# Editing a nanobody against a Rid family hydrolase

The target was a Rid family hydrolase from Pseudomonadota: MVGQLCKVIEFSCRGTTGFDYSTMQIDANIAAQAEQCFANIDTALRAGGASISDVVRVHYIVNDAALWPACWPVTQKWLGAVRPAATMFVAGLQDPRMKIEIEVTAYLGSK

The starting binder was a nanobody (VHH): QVQLQESGGGLVQPGGSLRLSCAASGTGSNINYPGWYRQAPGKERELVASITKNGRTVYAESVEGRFTISRDNVKNTLYLQMNSLKPEDTAMYYCRDYDTYSWGQGTQVTVSS

This is the structural model for those sequences.
Amino acid sequence: MVGQLCKVIEFSCRGTTGFDYSTMQIDANIAAQAEQCFANIDTALRAGGASISDVVRVHYIVNDAALWPACWPVTQKWLGAVRPAATMFVAGLQDPRMKIEIEVTAYLGSK
Amino acid sequence: QVQLQESGGGLVQPGGSLRLSCAASGTGSNINYPGWYRQAPGKERELVASITKNGRTVYAESVEGRFTISRDNVKNTLYLQMNSLKPEDTAMYYCRDYDTYSWGQGTQVTVSS
Repeated sequence: MVGQLCKVIEFSCRGTTGFDYSTMQIDANIAAQAEQCFANIDTALRAGGASISDVVRVHYIVNDAALWPACWPVTQKWLGAVRPAATMFVAGLQDPRMKIEIEVTAYLGSK
Repeated sequence: QVQLQESGGGLVQPGGSLRLSCAASGTGSNINYPGWYRQAPGKERELVASITKNGRTVYAESVEGRFTISRDNVKNTLYLQMNSLKPEDTAMYYCRDYDTYSWGQGTQVTVSS
């Protein structure tokens, strides 16, 4: 489809935090933060006309590698069927309460 | 493909103990970030305990002090010693590592008087 090549749309969600933006609260548990990250990402994708099923790449930023395994039930639930390209790295985060930040890229033309 | 096989579950009374084992099999695999997870009826799966290659451990708050995770890097085997079991520990228990994409069958732990 020639028009599709010209209209390949990439959506990049900025690093999304585990805050509930309606309350400005963040759970201390990293798995709960990951769940909230994906809920926030899902909201942003839908506002841009995309969905979780359109995600082709994910970056996970965790502040402590030992905490990463707690997130796997969450990442499997949200992205297990989609199986995007995935990278995790360890870095300091801007707020000491943050344990994980998630960034995704979605492509509408990839379907 | 890495296969993980859980064993050691069973029925025990409150206050009892069980030791779960997780053996890795399959071509060319090493256990990197292994952990024990559980799913109680009507609940989401959760991490129970994990251990790194250098021995650092993380425990769910509900099991800290009662459960001990350990690993044998030579045998590629993960263990969970569960002491002082409570009815709320009743769940299907799974072991998982970074390279597995699906949950296995698990091993049932039932704590009931």

Residues are numbered sequentially along each chain, not by an antibody scheme. Structures and effects on binding were all evaluated by computation, and none was measured.

The site on the target was mostly helical, running from Ala65 to Gly80 and including Trp68, Pro69, Trp72 and Pro73. Loop residues Asp64, Arg83 and Pro84 and strand residues Tyr60 and Met88 completed it. The nanobody met this surface with CDR2, CDR3 and part of its framework. Each design was made from, and compared with, the best one so far, called the baseline.

## Design 1: Arg56→Lys/Val58→Leu

The Arg56→Lys/Val58→Leu variant was predicted to bind far more weakly than the baseline. In CDR2, Arg56 had formed a salt bridge with target Asp64 and rested on target Ala66, while Val58 touched target Ala66 and Leu67. The edits preserved charge and hydrophobicity, yet the variant could not be placed reliably on the target. Shape may have mattered, but neither edit could be blamed individually.

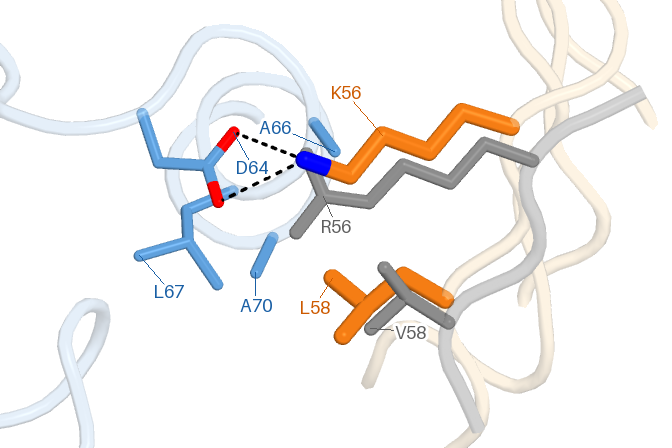
Arg56→Lys/Val58→Leu near Asp64, Ala66 and Leu67, with old side chains gray, new ones orange and target residues blue. Dashes in these pictures mark polar contacts in a single prediction; the text counts only contacts that most of the models share.

## Design 2: Tyr98→Leu

For predicted binding, Tyr98→Leu was very harmful. This CDR3 tyrosine had lain against target Trp72, and with leucine no dependable pose emerged. Leucine has neither a flat ring nor a hydroxyl, so it may have been a poor substitute beside the indole.

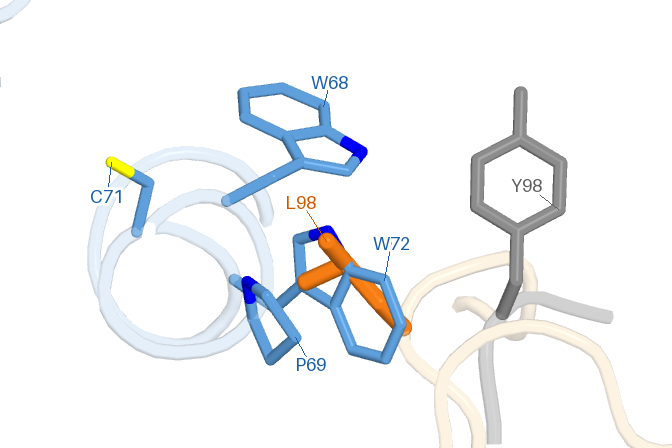
Tyr98→Leu, laid onto the earlier pose, near target Trp68, Pro69 and Trp72.

## Design 3: Ser50→Ile

Ser50→Ile was expected to make the binder much less potent. The small CDR2 serine had sat against target Pro69. The variant's position on the target was uncertain, plausibly because a bulky, branched side chain did not fit there.

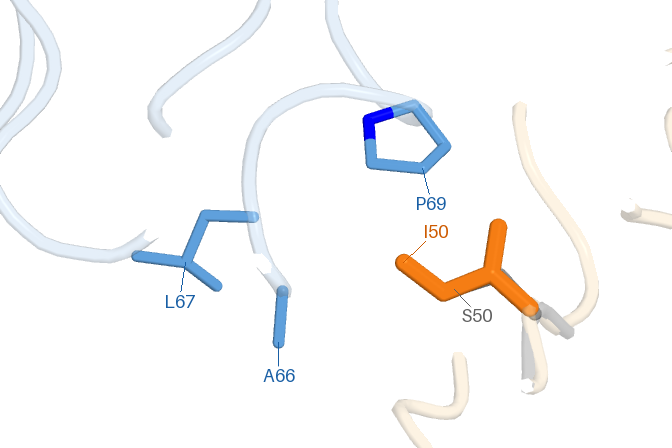
Ser50→Ile, laid onto the earlier pose, near target Ala66, Leu67 and Pro69.

## Design 4: Asp97→Arg

Asp97→Arg was a predicted improvement and became the baseline. Both side chains at this CDR3 position only grazed target Trp72. The gains appeared elsewhere: binder Tyr33, Tyr37 and Tyr101 picked up contacts with target Ala65, Trp72 and Gly80, respectively. Replacing the acid may have changed how the loop settled, an indirect effect.

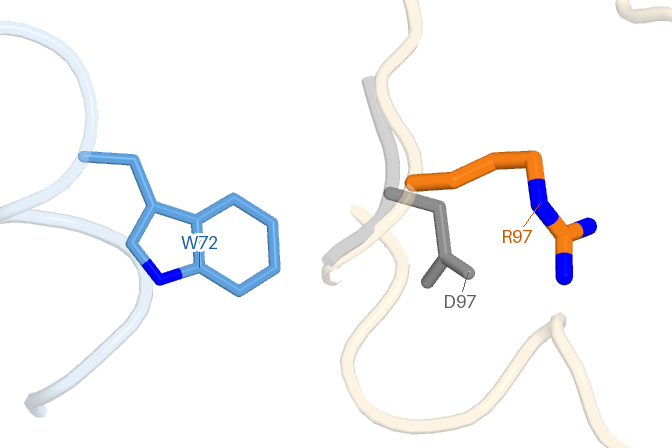
Asp97→Arg beside target Trp72.

## Design 5: Arg96→Pro

In the modelled complex, the Arg96→Pro variant bound more favorably than the baseline, and it was carried forward. Arg96 in CDR3 had by now been lying against target Trp72. Proline made no lasting contact, and binder Tyr33 also lost touch with that tryptophan. The contacts therefore did not explain the gain.

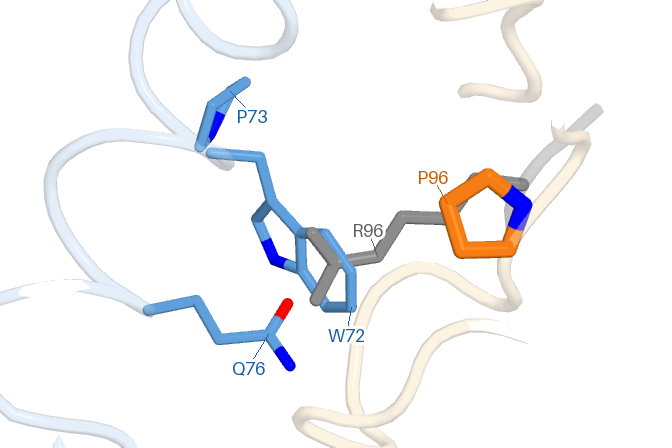
Arg96→Pro near target Trp72, Pro73 and Gln76.

## Design 6: Val58→Phe/Tyr98→Phe

Val58→Phe/Tyr98→Phe left the binder less sticky in the prediction. Position 58 traded target Ala66 for Leu67, and binder Arg56 also came away from Ala66. Phe98 kept target Trp72 but lost the tyrosine's hydrogen bond and packing with target Trp68. An unfavorable approach of binder Glu44 to target Glu35 disappeared, evidently without compensating. Either edit could have caused the decline.

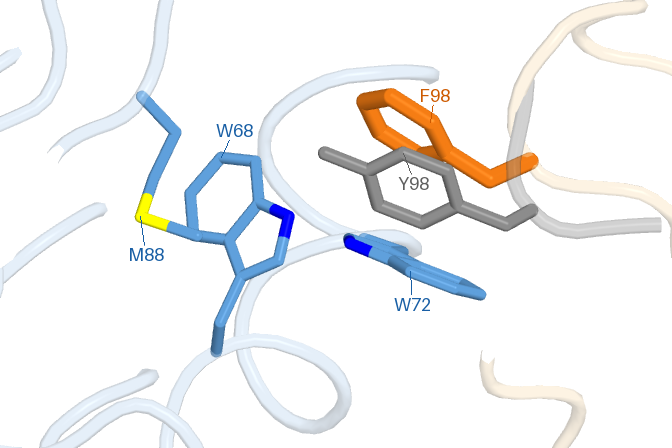
Tyr98→Phe near target Trp68, Trp72 and Met88.

## Design 7: Tyr33→Phe

The Tyr33→Phe variant was expected to bind on par with the baseline, which stayed unchanged. Neither ring held a steady target contact from this CDR1 position, so the hydroxyl seemed dispensable in this background.

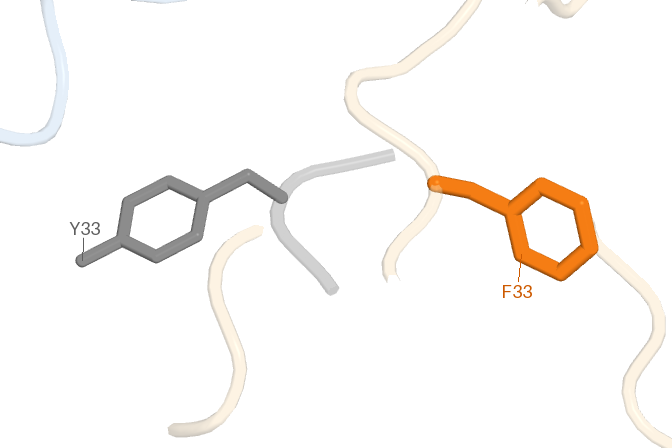
Tyr33→Phe, with the old binder laid onto the new pose and no target residue close enough to draw.

## Design 8: Pro96→Asn/Thr100→Pro

For computed binding, Pro96→Asn/Thr100→Pro was beneficial, and both edits entered the baseline. Pro96 had made no stable contact and Thr100 had only brushed target Trp72, whereas both new CDR3 residues packed against it. Binder Tyr33 gained target Trp68 and Trp72, and binder Tyr101 gained target Leu79. Binder Tyr98 largely withdrew from Trp72, and binder Glu44 moved away from the like charge of target Glu35.

A proline ring suits an aromatic face and also restrains a loop, which may have helped. The credit, however, belonged to the pair.

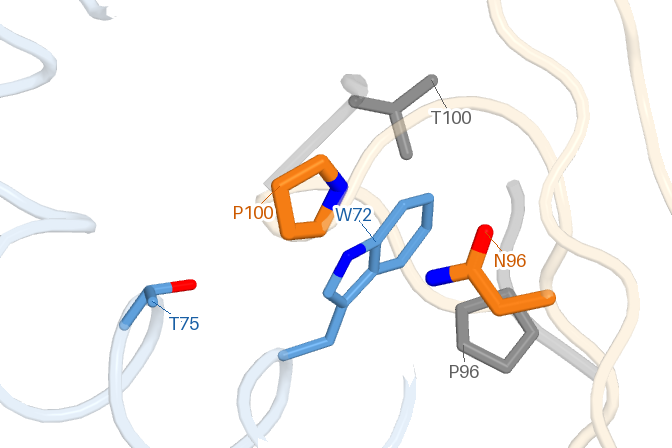
Pro96→Asn/Thr100→Pro near target Trp72 and Thr75, with the old binder laid onto the new pose.

## Design 9: Val58→Ile/Arg97→Val

Val58→Ile/Arg97→Val was predicted to leave the binder about equally potent, and it was not kept. Isoleucine, branched like valine, preserved the contact with target Ala66. Val97 skimmed target Trp72 just as arginine had. Unless the two edits offset each other, position 97 did not need a positive charge.

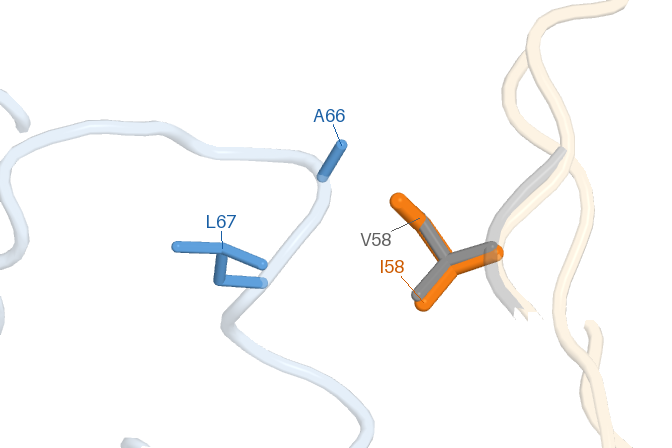
Val58→Ile near target Ala66 and Leu67.

## Design 10: Ser50→Thr/Tyr98→Phe

Ser50→Thr/Tyr98→Phe was a predicted setback. Locally little changed: Thr50 still met target Pro69, and Phe98 remained marginal to target Trp72. Farther off, binder Tyr37 lost Trp72, and binder Tyr101 lost target Leu79 and its backbone hydrogen bond to target Arg83. This suggested a shift in the binder's seating, though the pair could not show which edit caused it.

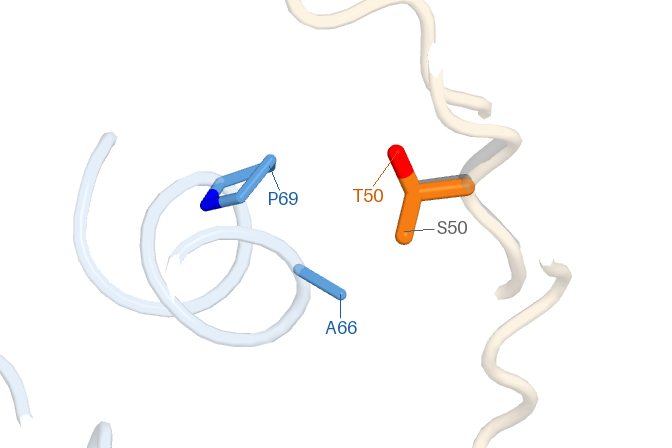
Ser50→Thr near target Ala66 and Pro69.

## Design 11: Arg56→Ser

In the modelled complex, the Arg56→Ser variant bound far less favorably. Serine, short and uncharged, replaced neither the salt bridge to target Asp64 nor the packing on target Ala66. Binder Tyr33 also lost target Trp72, and binder Tyr101 its hydrogen bond to target Arg83. The arginine appeared to anchor one end of the interface.

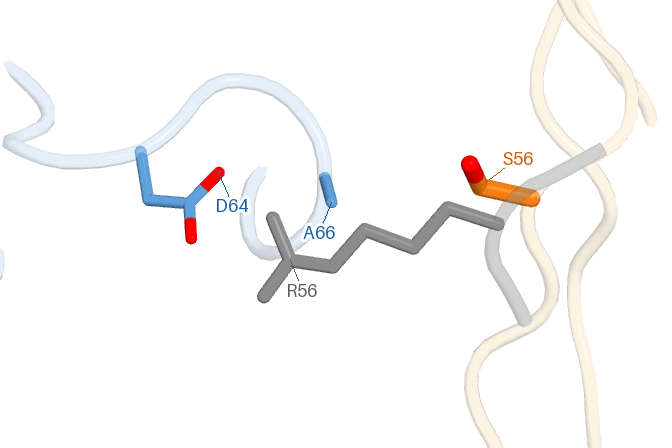
Arg56→Ser near target Asp64 and Ala66.

## Design 12: Tyr101→His

Tyr101→His made the binder much less sticky in the prediction. This CDR3 tyrosine had covered target Gln76, Leu79, Gly80 and Arg83, with a backbone hydrogen bond to the last. Histidine retained only the packing on Arg83. Binder Tyr37 and Trp103 lost target Trp72, and binder Glu44 again approached target Glu35. The smaller, more polar ring apparently could not fill the patch.

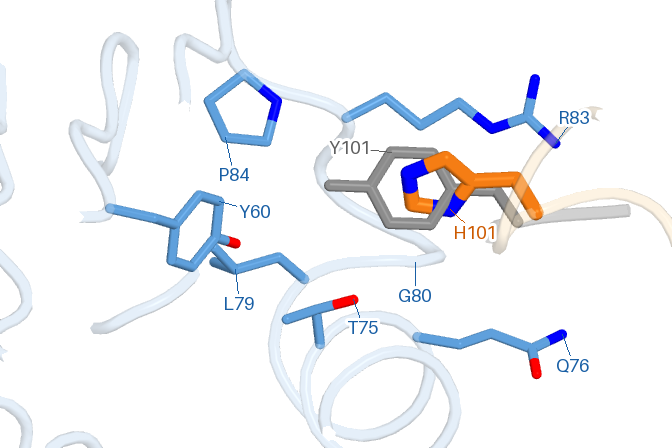
Tyr101→His near target Gln76, Leu79, Gly80 and Arg83.

## Design 13: Arg56→Ile/Asp99→Ser

The Arg56→Ile/Asp99→Ser variant was expected to bind far more weakly, and it yielded no trustworthy pose. Isoleucine could not form Arg56's salt bridge with target Asp64, while Asp99 in CDR3 had hardly reached target Trp72. Design 11 made the loss of arginine the likelier cause, but Asp99→Ser was not tested alone.

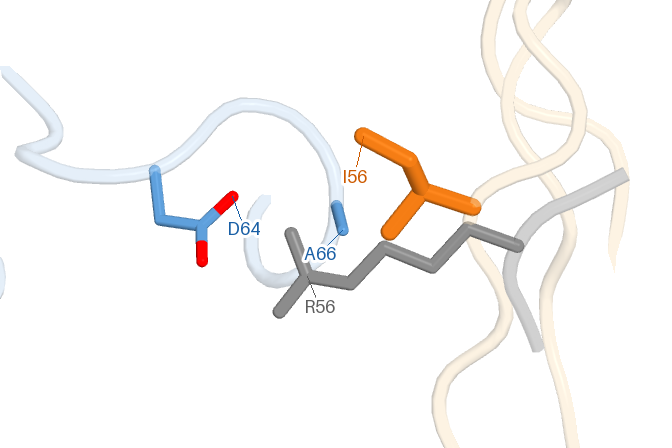
Arg56→Ile near target Asp64 and Ala66.

## Design 14: Arg97→Asp

For predicted binding, restoring the original residue with Arg97→Asp was very harmful. Position 97 itself still only grazed target Trp72. Binder Tyr98 regained that tryptophan, but binder Tyr33 lost target Trp68, and binder Tyr37 lost its packing on target Pro69 and Trp72. Since valine had been tolerated in design 9, the advantage of arginine probably lay mainly in displacing aspartate.

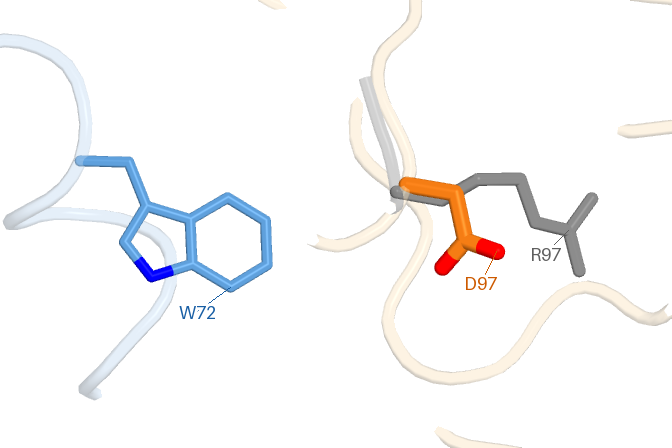
Arg97→Asp beside target Trp72.

## Design 15: Asn96→Asp

Asn96→Asp was predicted to render the binder much less potent. Aspartate is nearly the same shape as asparagine, yet it did not hold the contact with target Trp72. Binder Tyr33 lost Trp72 too, and binder Tyr101 lost target Leu79 and the hydrogen bond to target Arg83. Proline had done well here without any steady contact, so the added negative charge was the likelier problem.

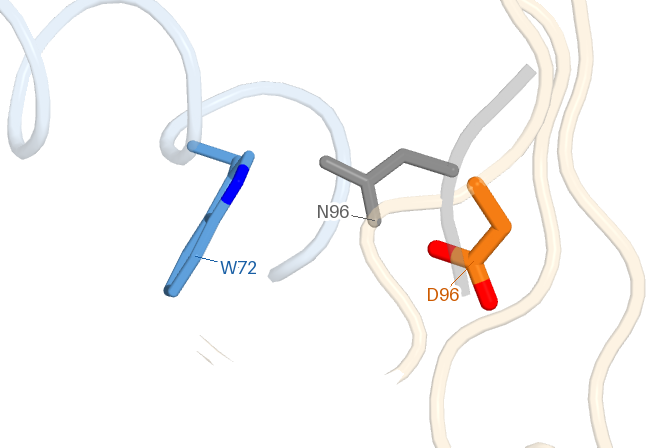
Asn96→Asp beside target Trp72.

## Design 16: Tyr101→Arg

Tyr101→Arg was a large computed setback. In place of the tyrosine's broad coverage, arginine just brushed target Gln76. Binder Tyr33 shifted from target Trp68 and Trp72 to Ala66, and binder Leu47 lost target Pro69. A flexible cation probably fitted poorly on a patch containing target Leu79 and the positively charged Arg83.

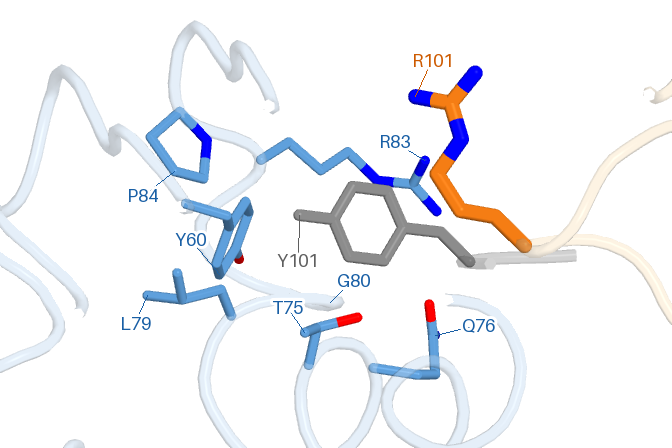
Tyr101→Arg near target Gln76, Leu79, Gly80 and Arg83.

## Design 17: Tyr101→Glu

In the modelled complex, the Tyr101→Glu variant bound far less favorably. Glutamate might have paired with target Arg83, but it made only glancing contact with that residue and target Gln76. Binder Tyr33 lost target Trp68, and binder Trp103 lost target Trp72. With histidine and both charges faring badly, the patch seemed to need a large aromatic surface.

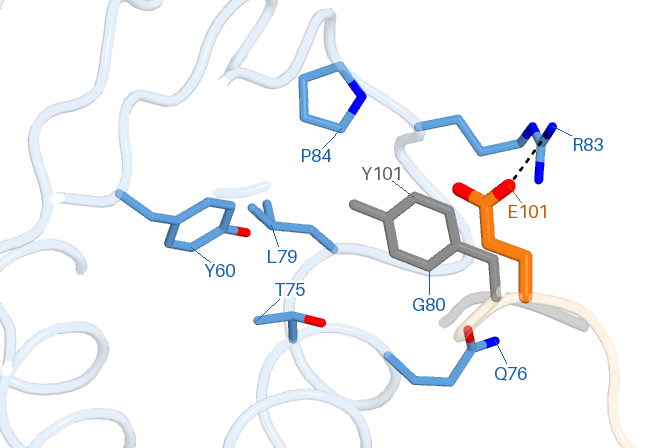
Tyr101→Glu near target Gln76, Leu79, Gly80 and Arg83.

## Design 18: Val58→Ala

Val58→Ala left the binder much less sticky in the prediction. Alanine scarcely reached target Ala66, and binder Arg56 lost its packing there as well. Valine's two methyl groups may have both covered this small hydrophobic spot and supported the neighboring arginine.

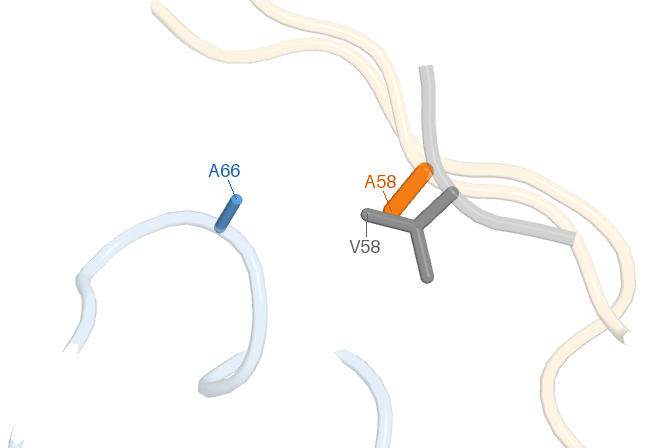
Val58→Ala beside target Ala66.

## Design 19: Ser50→Thr

The Ser50→Thr variant was expected to bind more weakly than the baseline. Both residues touched target Pro69, so the contacts alone did not explain the drop. Alongside the larger loss with isoleucine, it suggested a space too tight for even one extra methyl. This edit could also have accounted for the setback in design 10.

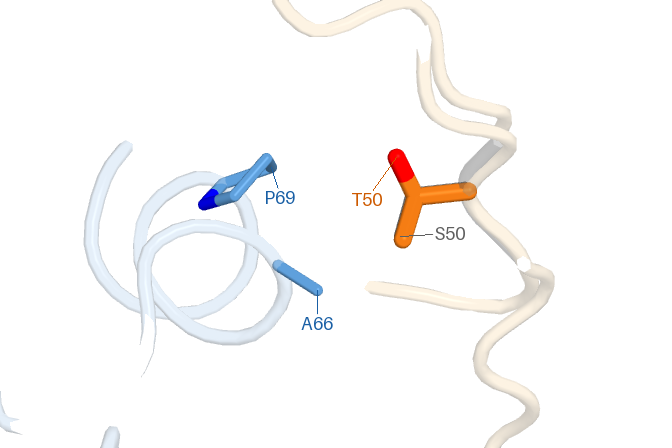
Ser50→Thr near target Ala66 and Pro69.

## The best design

Design 8 was the best overall: QVQLQESGGGLVQPGGSLRLSCAASGTGSNINYPGWYRQAPGKERELVASITKNGRTVYAESVEGRFTISRDNVKNTLYLQMNSLKPEDTAMYYCNRYDPYSWGQGTQVTVSS

It differed from the start by Arg96→Asn/Asp97→Arg/Thr100→Pro, all in CDR3. Its predicted binding was far better than that of the starting nanobody, and its interface was modelled with confidence.

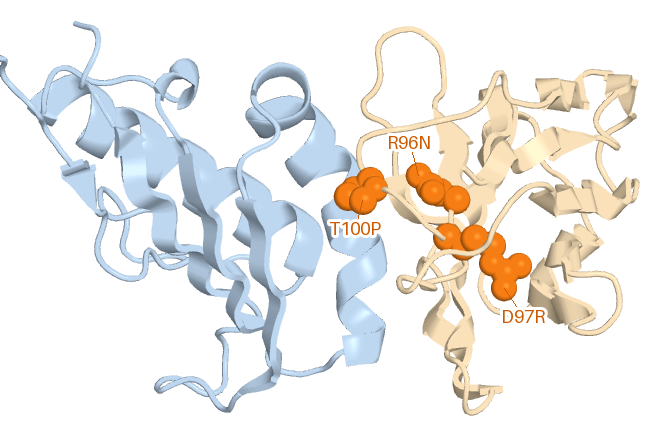
The final complex, with the target pale blue, the binder pale orange and the side chains that differ from the start as orange spheres.

## What this target wants from a binder

The predictions favored close packing around the target's helical Pro69, Trp72 and Pro73. Binder Ile31, Tyr33, Tyr37, Asn96, Pro100 and Trp103 gathered around Trp72. The framework contributed further through Tyr37's hydrogen bond to the backbone of target Pro69, Leu47's packing on that proline, and Glu44's salt bridge with target Lys77. These framework residues were never edited, so their importance was inferred from contacts alone.

On either side of this center, the predictions favored arginine at binder position 56, paired with target Asp64, and tyrosine at 101, spread across target Gln76, Leu79, Gly80 and Arg83. They preferred a small serine at 50 and a medium, β-branched hydrophobic residue at 58. Within CDR3, they favored a neutral residue at 96, best as asparagine together with Pro100, and tyrosine over leucine at 98.

The changes to avoid, on these predictions, were aspartate at 96 or 97, added bulk at 50, a smaller side chain at 58, and replacement of Arg56 or Tyr101.